Scientist: The target is a homeobox-leucine zipper protein from malvids.

Target sequence: MEKKKRLTSEQLDSLESSFQEEIKLDPDRKMKLARELGLQPRQVAVWFQNRRARWKAKQLERLYDSLKLEFDAVSREKQKLQDEVS

Starting minibinder: MSEEEEEEEEEEEELEEFLEKQNRLQEKLKKLKKIIQQIREIIRSSGGTNSPSREELKELYKAFEEAEKELLEEAIEFIKDFKEEEEQ

Folding the sequences together gives this model.
């Protein structure tokens, strides 16, 4: 099989830096990044879509962990205060 | 507009929805924390000798239970929506 063309590490680093600045990708920014990096606009869009999927999964994991910790703490405080009043 | 461009716009809209749901859950948790702070302040200021705030405490506990229900319902909905998206 022919080897798929791969992004260079310089292109990957630039895409990652751009994602860290802003995860949203409007058409003008897509075209600018494509031109700057020597990529097709669709390559930039697909890269952002894949990176975003990983980012979303991580955000949900962090949100779940954060909510569980804080909810448990708040529920214990509520119970403690109820016990003090009664 | 091409099929690819339509897909890309849909991806941006889905991101916005994800961020809005995430923000709403965080705001609901802040509301629970505020209610607990209000309850603590009433108990501390009353000193436990006069209970002029008994009805106020009752209302705050009720508000906490309602906010708790809203948070749990929205969190369950958010997790369901995300899992359905992953399966597609």
């Amino acid at each position: 099989m022919e080897k798929k063309k791969r992004l260079t590490s310089e292109q990957l680093d630039s895409l990652e830096s751009s994602f860290q600045e802003e995860i949203k990708l409007d058409p003008d920014r897509k075209m600018k990044l494509a031109r700057e990096l020597g990529l097709q606009p669709r390559q930039v869009a697909v890269w952002f879509q894949n990176r975003r999927a990983r980012w979303k999964a991580k955000q949900l994991e962090r949100l779940y962990d954060s909510l569980k910790l804080e909810f448990d703490a708040v529920s214990r405080e509520k119970q403690k205060l109820q016990d003090e009043v009664s | 507009m091409s099929e690819e461009e339509e897909e890309e716009e849909e991806e941006e809209e889905e991101l916005e929805e994800f961020l809005e749901k995430q923000n709403r859950l965080q705001e609901k948790l802040k509301k629970l924390k505020k209610i607990i702070q209000q309850i603590r302040e009433i108990i501390r200021s009353s000193g436990g000798t006069n209970s002029p705030s008994r009805e106020e405490l009752k209302e705050l506990y009720k508000a906490f239970e309602e906010a708790e229900k809203e948070l749990l319902e929205e969190a369950i909905e958010f997790i369901k929506d995300f899992k359905e998206e992953e399966e597609q």

All structures and binding outcomes here are computed predictions, not assay measurements.

What do E7W and R40Y do in the binder's first helix?

Colleague: Predicted affinity is essentially unchanged, so the starting design remains the reference. W7 trades a salt bridge to target R42 for packing against R42 and Q49. Y40 still touches target L81 but gives up the salt bridge to E77.

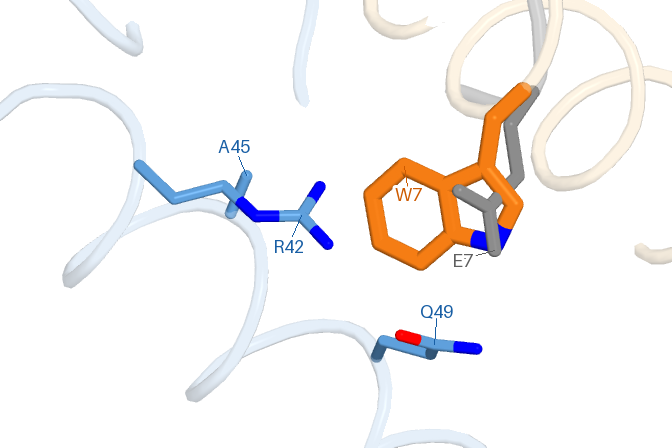
E7W near target R42, A45 and Q49, with the old side chain gray, the new one orange and target residues blue. Only one of the repeated predictions is pictured each time, with dashes for its possible hydrogen bonds; the text follows the consensus of the predictions, so the two can differ.

Scientist: How about I43V in helix 1 and F82Y in helix 2?

Colleague: The calculation rates them level with the reference, and neither is kept. The smaller V43 holds target L81 but loses V85. Y82 preserves the ring's packing on target K56, A57 and L60, adding a hydrogen bond to the A57 backbone.

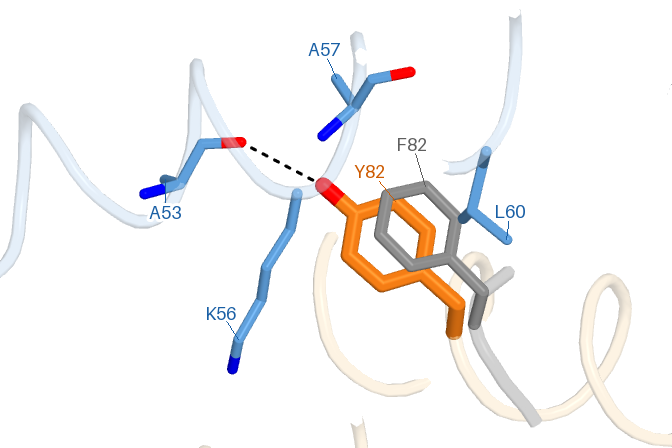
F82Y with target A53, K56, A57 and L60.

Scientist: And Q22K in helix 1 with A75F in helix 2?

Colleague: They are predicted to improve binding, and this candidate becomes the reference. Q22 only grazed the target, whereas K22 hydrogen-bonds to its Q59. A75 had no lasting contact, but F75 reaches target Y64 and L67, a hydrophobic surface suited to an aromatic ring. Either mutation could be responsible.

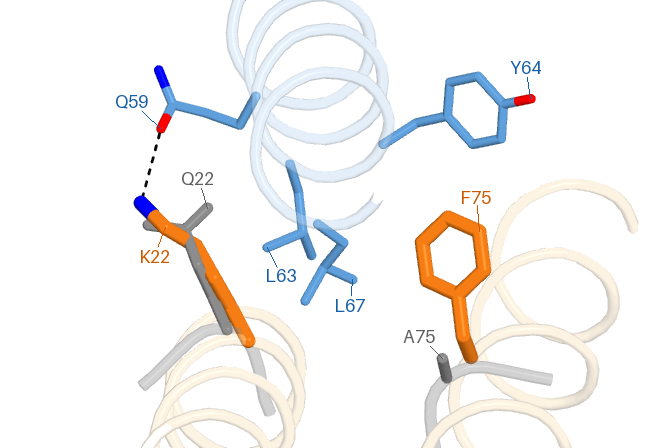
Q22K and A75F with target Q59, L63, Y64 and L67.

Scientist: What follows from adding L19Y, Q26W and F82L?

Colleague: Predicted affinity decreases sharply. In helix 1, Y19 rests on target W55 as leucine did, and W26 turns a glancing contact with L63 into packing on L63, S66 and E70. But L82 retains only target L60, and binder E8 loses its salt bridge to target R42. Those losses may outweigh the added packing.

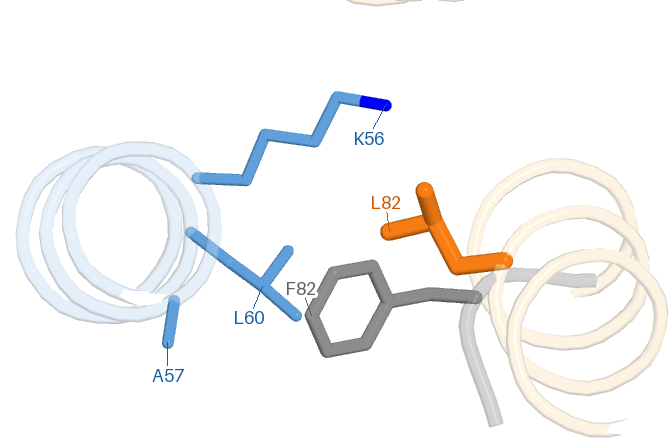
F82L beside target K56, A57 and L60.

Scientist: Suppose the reference takes F18M, L29I and F82H.

Colleague: The calculation strongly disfavors that, and the pose shifts. In helix 1, I29 preserves the contacts with target L67 and E70, but M18 leaves W55, K56 and Q59 for L60. The more polar H82 finds no stable partner. Both phenylalanines may help seat the binder.

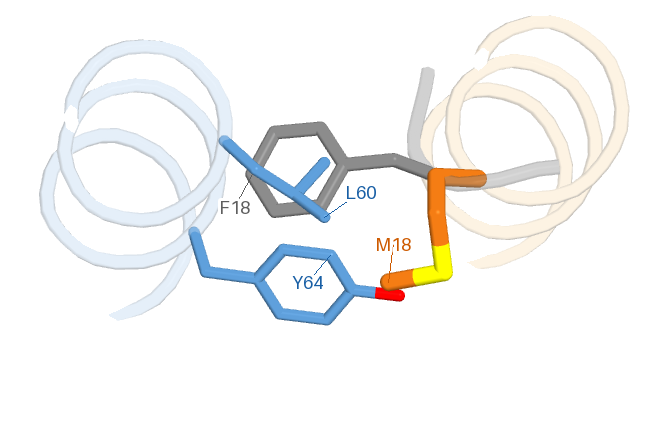
F18M near target L60 and Y64, with the old binder laid onto the new pose.

Scientist: What about E12W, K33G and F82I?

Colleague: That candidate is far inferior by the score. In helix 1, W12 lies against the target's I23–L25 loop but forfeits a hydrogen bond to the L25 backbone and a salt bridge to R52. G33 loses the salt bridge to target E70, and glycine tends to weaken helices. I82 reaches only target L60. Any of these could contribute.

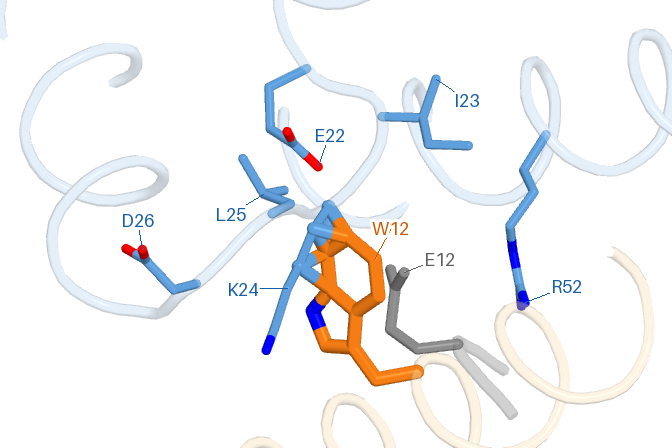
E12W with target E22 through D26 and R52.

Scientist: How do L19K and Q26R fare?

Colleague: They are predicted to impair binding. Leucine lay against target W55, while K19 hardly reaches it, and R26 merely brushes target L63 and S66. Replacing a hydrophobic partner of tryptophan with a charge is a plausible cause, though binder E8 also loses target R42 and A45.

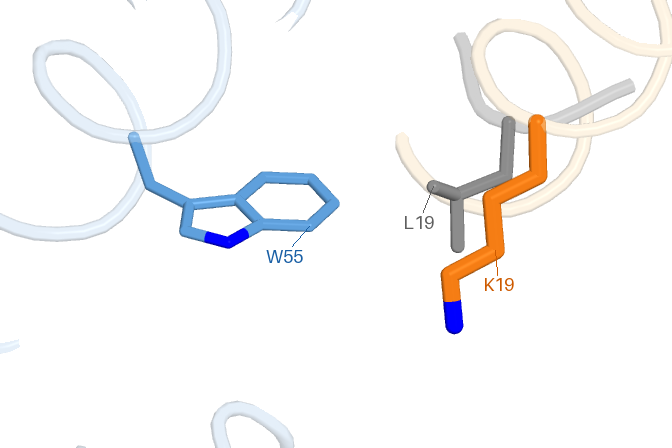
L19K beside target W55.

Scientist: And Q26M with F82L?

Colleague: Predicted affinity decreases. M26 skims target L63 just as glutamine did. L82 gives up target K56 and A57, and nearby binder F78 loses target L60. With so little changing at position 26, the missing ring is the likelier explanation.

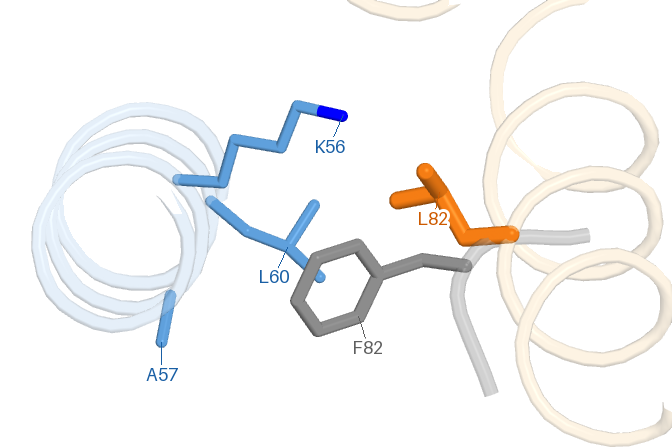
F82L with target K56, A57 and L60.

Scientist: What if the charges are reversed with E8K and R54E?

Colleague: That is predicted to destabilize the complex greatly. E8 in helix 1 formed salt bridges with target K30 and R42, whereas K8 lies against D26 and P27. In helix 2, R54 only grazed target V85, and E54 has no consistent contact. A positive charge probably suits the K30 and R42 patch poorly.

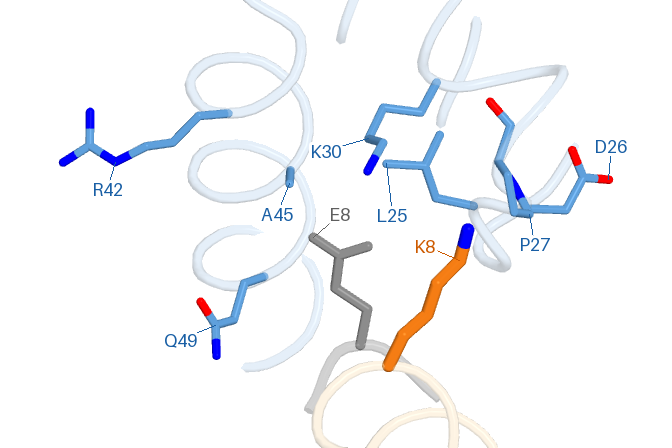
E8K with target L25, D26, P27, K30, R42, A45 and Q49.

Scientist: What happens with E11A, E68F and E85I?

Colleague: The calculation favors this candidate, making it the new reference. In helix 1, A11 still touches target Q49 but loses a salt bridge to R52. In helix 2, F68 adds target L67 to the F71 contact that glutamate had, while I85 loses a faint contact with K56. Covering hydrophobic residues with a ring instead of a charge may explain the gain, but no mutation is isolated.

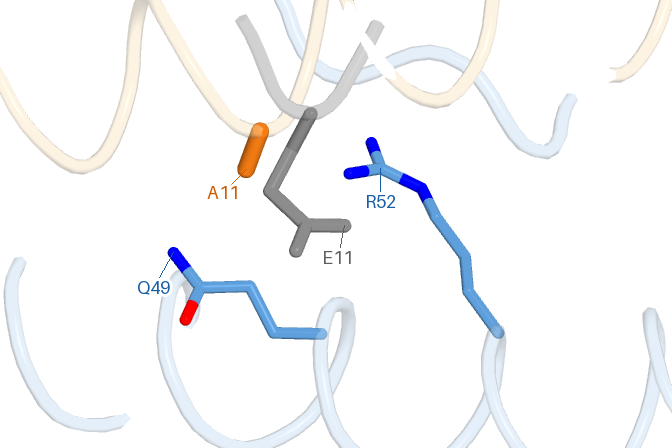
E11A near target Q49 and R52.

Scientist: From there, what do F18I, L72E and F82I do?

Colleague: Predicted affinity decreases steeply, and the binder adopts another pose. I18 keeps target L60 but loses W55, K56 and Q59. I82 exchanges target K56 and A57 for Y64. In helix 2, L72 had no persistent contact, while E72 meets target F71, an unpromising partner for a charge.

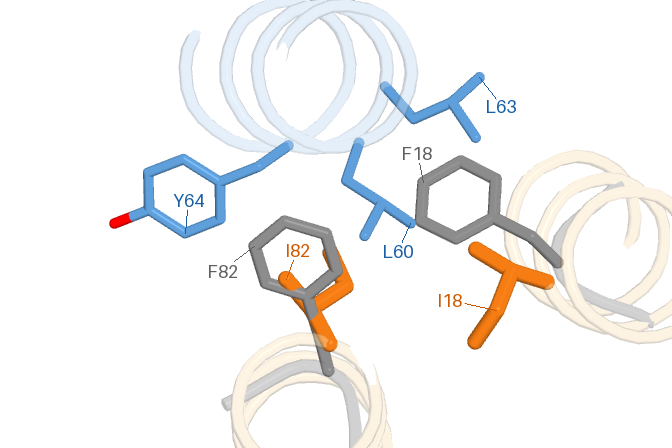
F82I and F18I near target L60, L63 and Y64, with the old binder laid onto the new pose.

Scientist: How about L25V, L72E and E86L?

Colleague: These are heavily disfavored by the calculation, also in a different pose. Binder position 25, in helix 1, moves from target L63 to L67, and E72 again meets target F71. Near the end of helix 2, position 86 swaps a faint touch on target A53 for equally faint ones on A57 and E61.

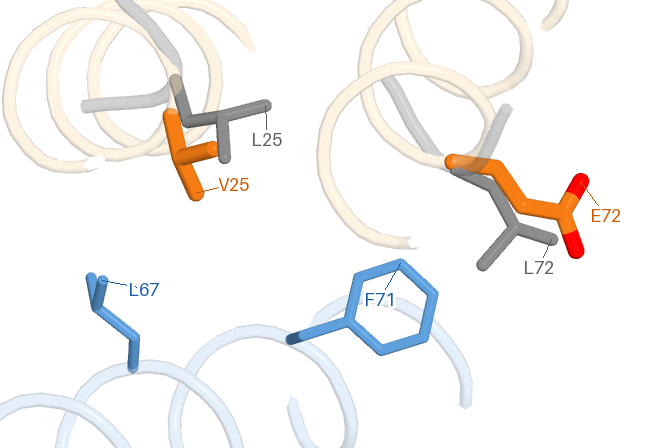
L25V and L72E near target L67 and F71, with the old binder laid onto the new pose.

Scientist: And L25V and L72E with A11E?

Colleague: This candidate is much inferior by the score, with an altered pose. E11 regains the salt bridge to target R52 in place of alanine's Q49 contact, while V25 and E72 again meet target L67 and F71. Every candidate so far with L72E has changed pose. That leucine might support the binder's own fold, though the contacts cannot establish this.

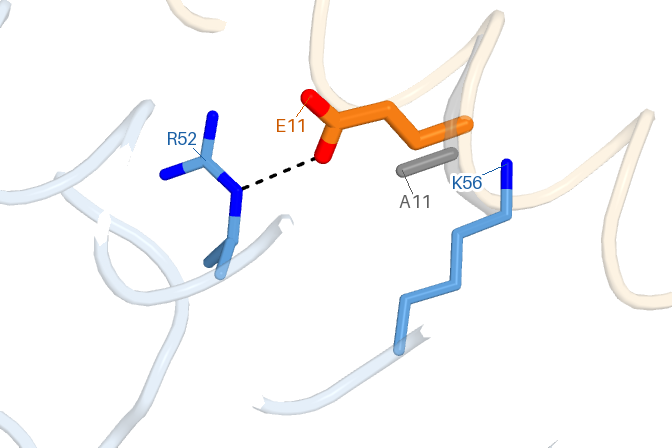
A11E near target R52 and K56, with the old binder laid onto the new pose.

Scientist: What comes of L25R, L29A and F75V?

Colleague: They are predicted to impair binding severely. R25 reaches target L60 as well as L63, bringing a charge to hydrophobic residues. A29 loses target S66 and only brushes L63 and L67. F75 spanned target L60, L63, Y64 and L67, but V75 retains just L60. Together they probably leave that surface poorly covered.

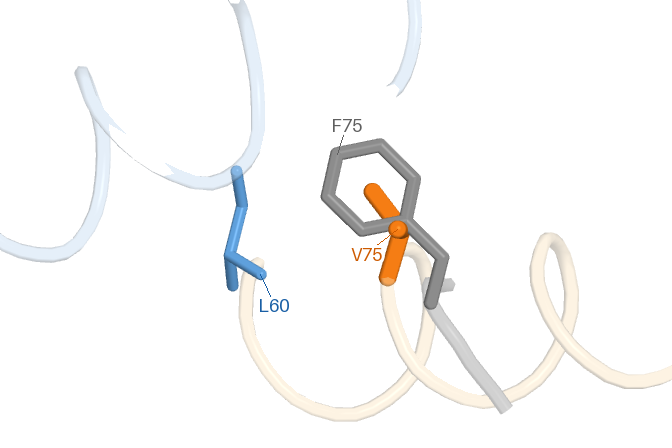
F75V beside target L60.

Scientist: What about Q26R with F82I?

Colleague: The pair is predicted to destabilize the complex. R26, like glutamine, scarcely meets target L63. I82 holds target L60 but loses K56 and A57, again suggesting that an aliphatic side chain cannot match the ring's reach.

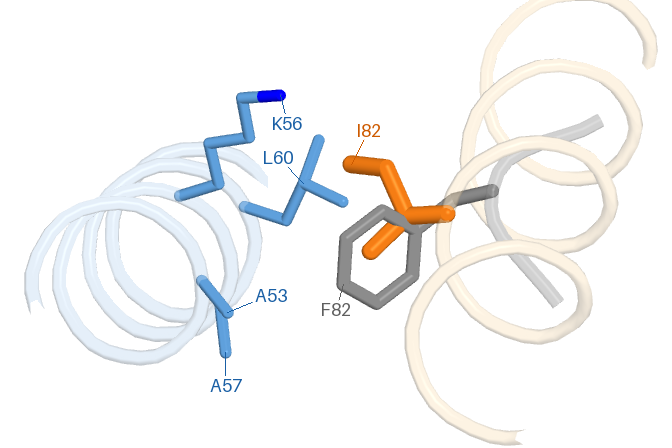
F82I with target A53, K56, A57 and L60.

Scientist: And E8L, E12N and L71F?

Colleague: Predicted affinity barely moves, so the reference stands. L8 gives up salt bridges to target K30 and R42 for packing on L25, D26 and P27, while binder E4 picks up K30. N12 loses target R52 but preserves the hydrogen bond to the L25 backbone. In helix 2, F71 contacts target L67 as leucine did. The lost salt bridges therefore seem replaceable.

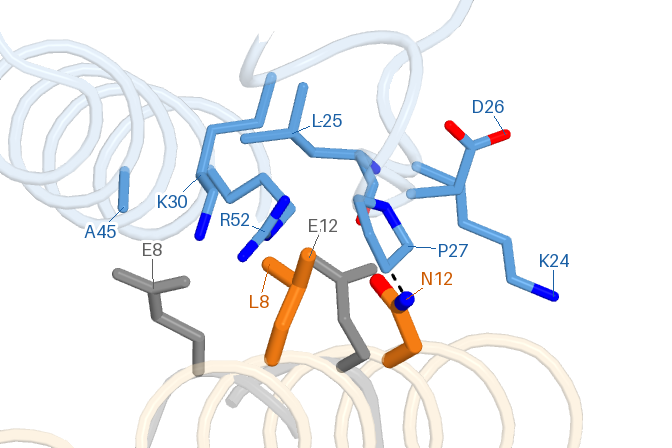
E8L and E12N with target K24 through P27, K30, A45 and R52.

Scientist: Which design is best overall?

Colleague: The one carrying E11A, Q22K, E68F, A75F and E85I. It is far superior to the start by the score, with a confidently predicted interface.

Its sequence is: MSEEEEEEEEAEEELEEFLEKKNRLQEKLKKLKKIIQQIREIIRSSGGTNSPSREELKELYKAFEEAFKELLEEFIEFIKDFKEIEEQ

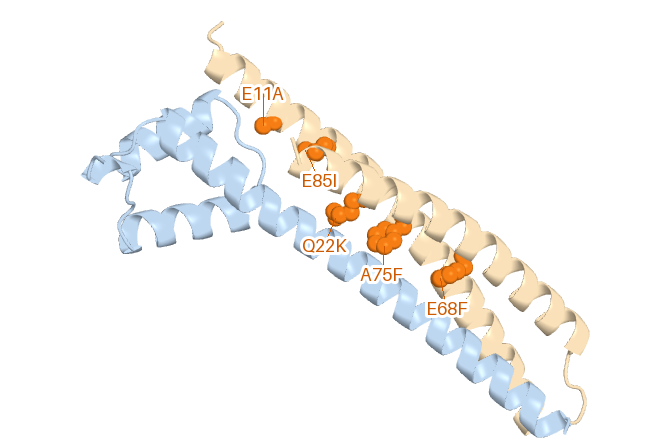
The final complex, with the target pale blue, the binder pale orange and side chains that differ from the start as orange spheres.

Scientist: What does this target want from a binder?

Colleague: The predictions favor aromatic coverage along its long helix. Binder F18 sits on target W55 through L60, F82 on K56, A57 and L60, F75 on L60 through L67, and F68 on L67 and F71. Tyrosine appears acceptable at 82. Binder L19 and L25 add hydrophobic contacts with target W55 and L63, and K22 meets Q59.

At the target's basic patch and loop, binder position 8 appears to accept glutamate or leucine, and position 12 glutamate or asparagine, both able to hydrogen-bond to the loop backbone.

The calculation disfavors candidates that replace the large rings at binder positions 18, 75 or 82 with smaller side chains, put lysine at 8, or introduce charges at 19, 25 or 72. Because the mutations come in groups, each of these preferences remains an inference.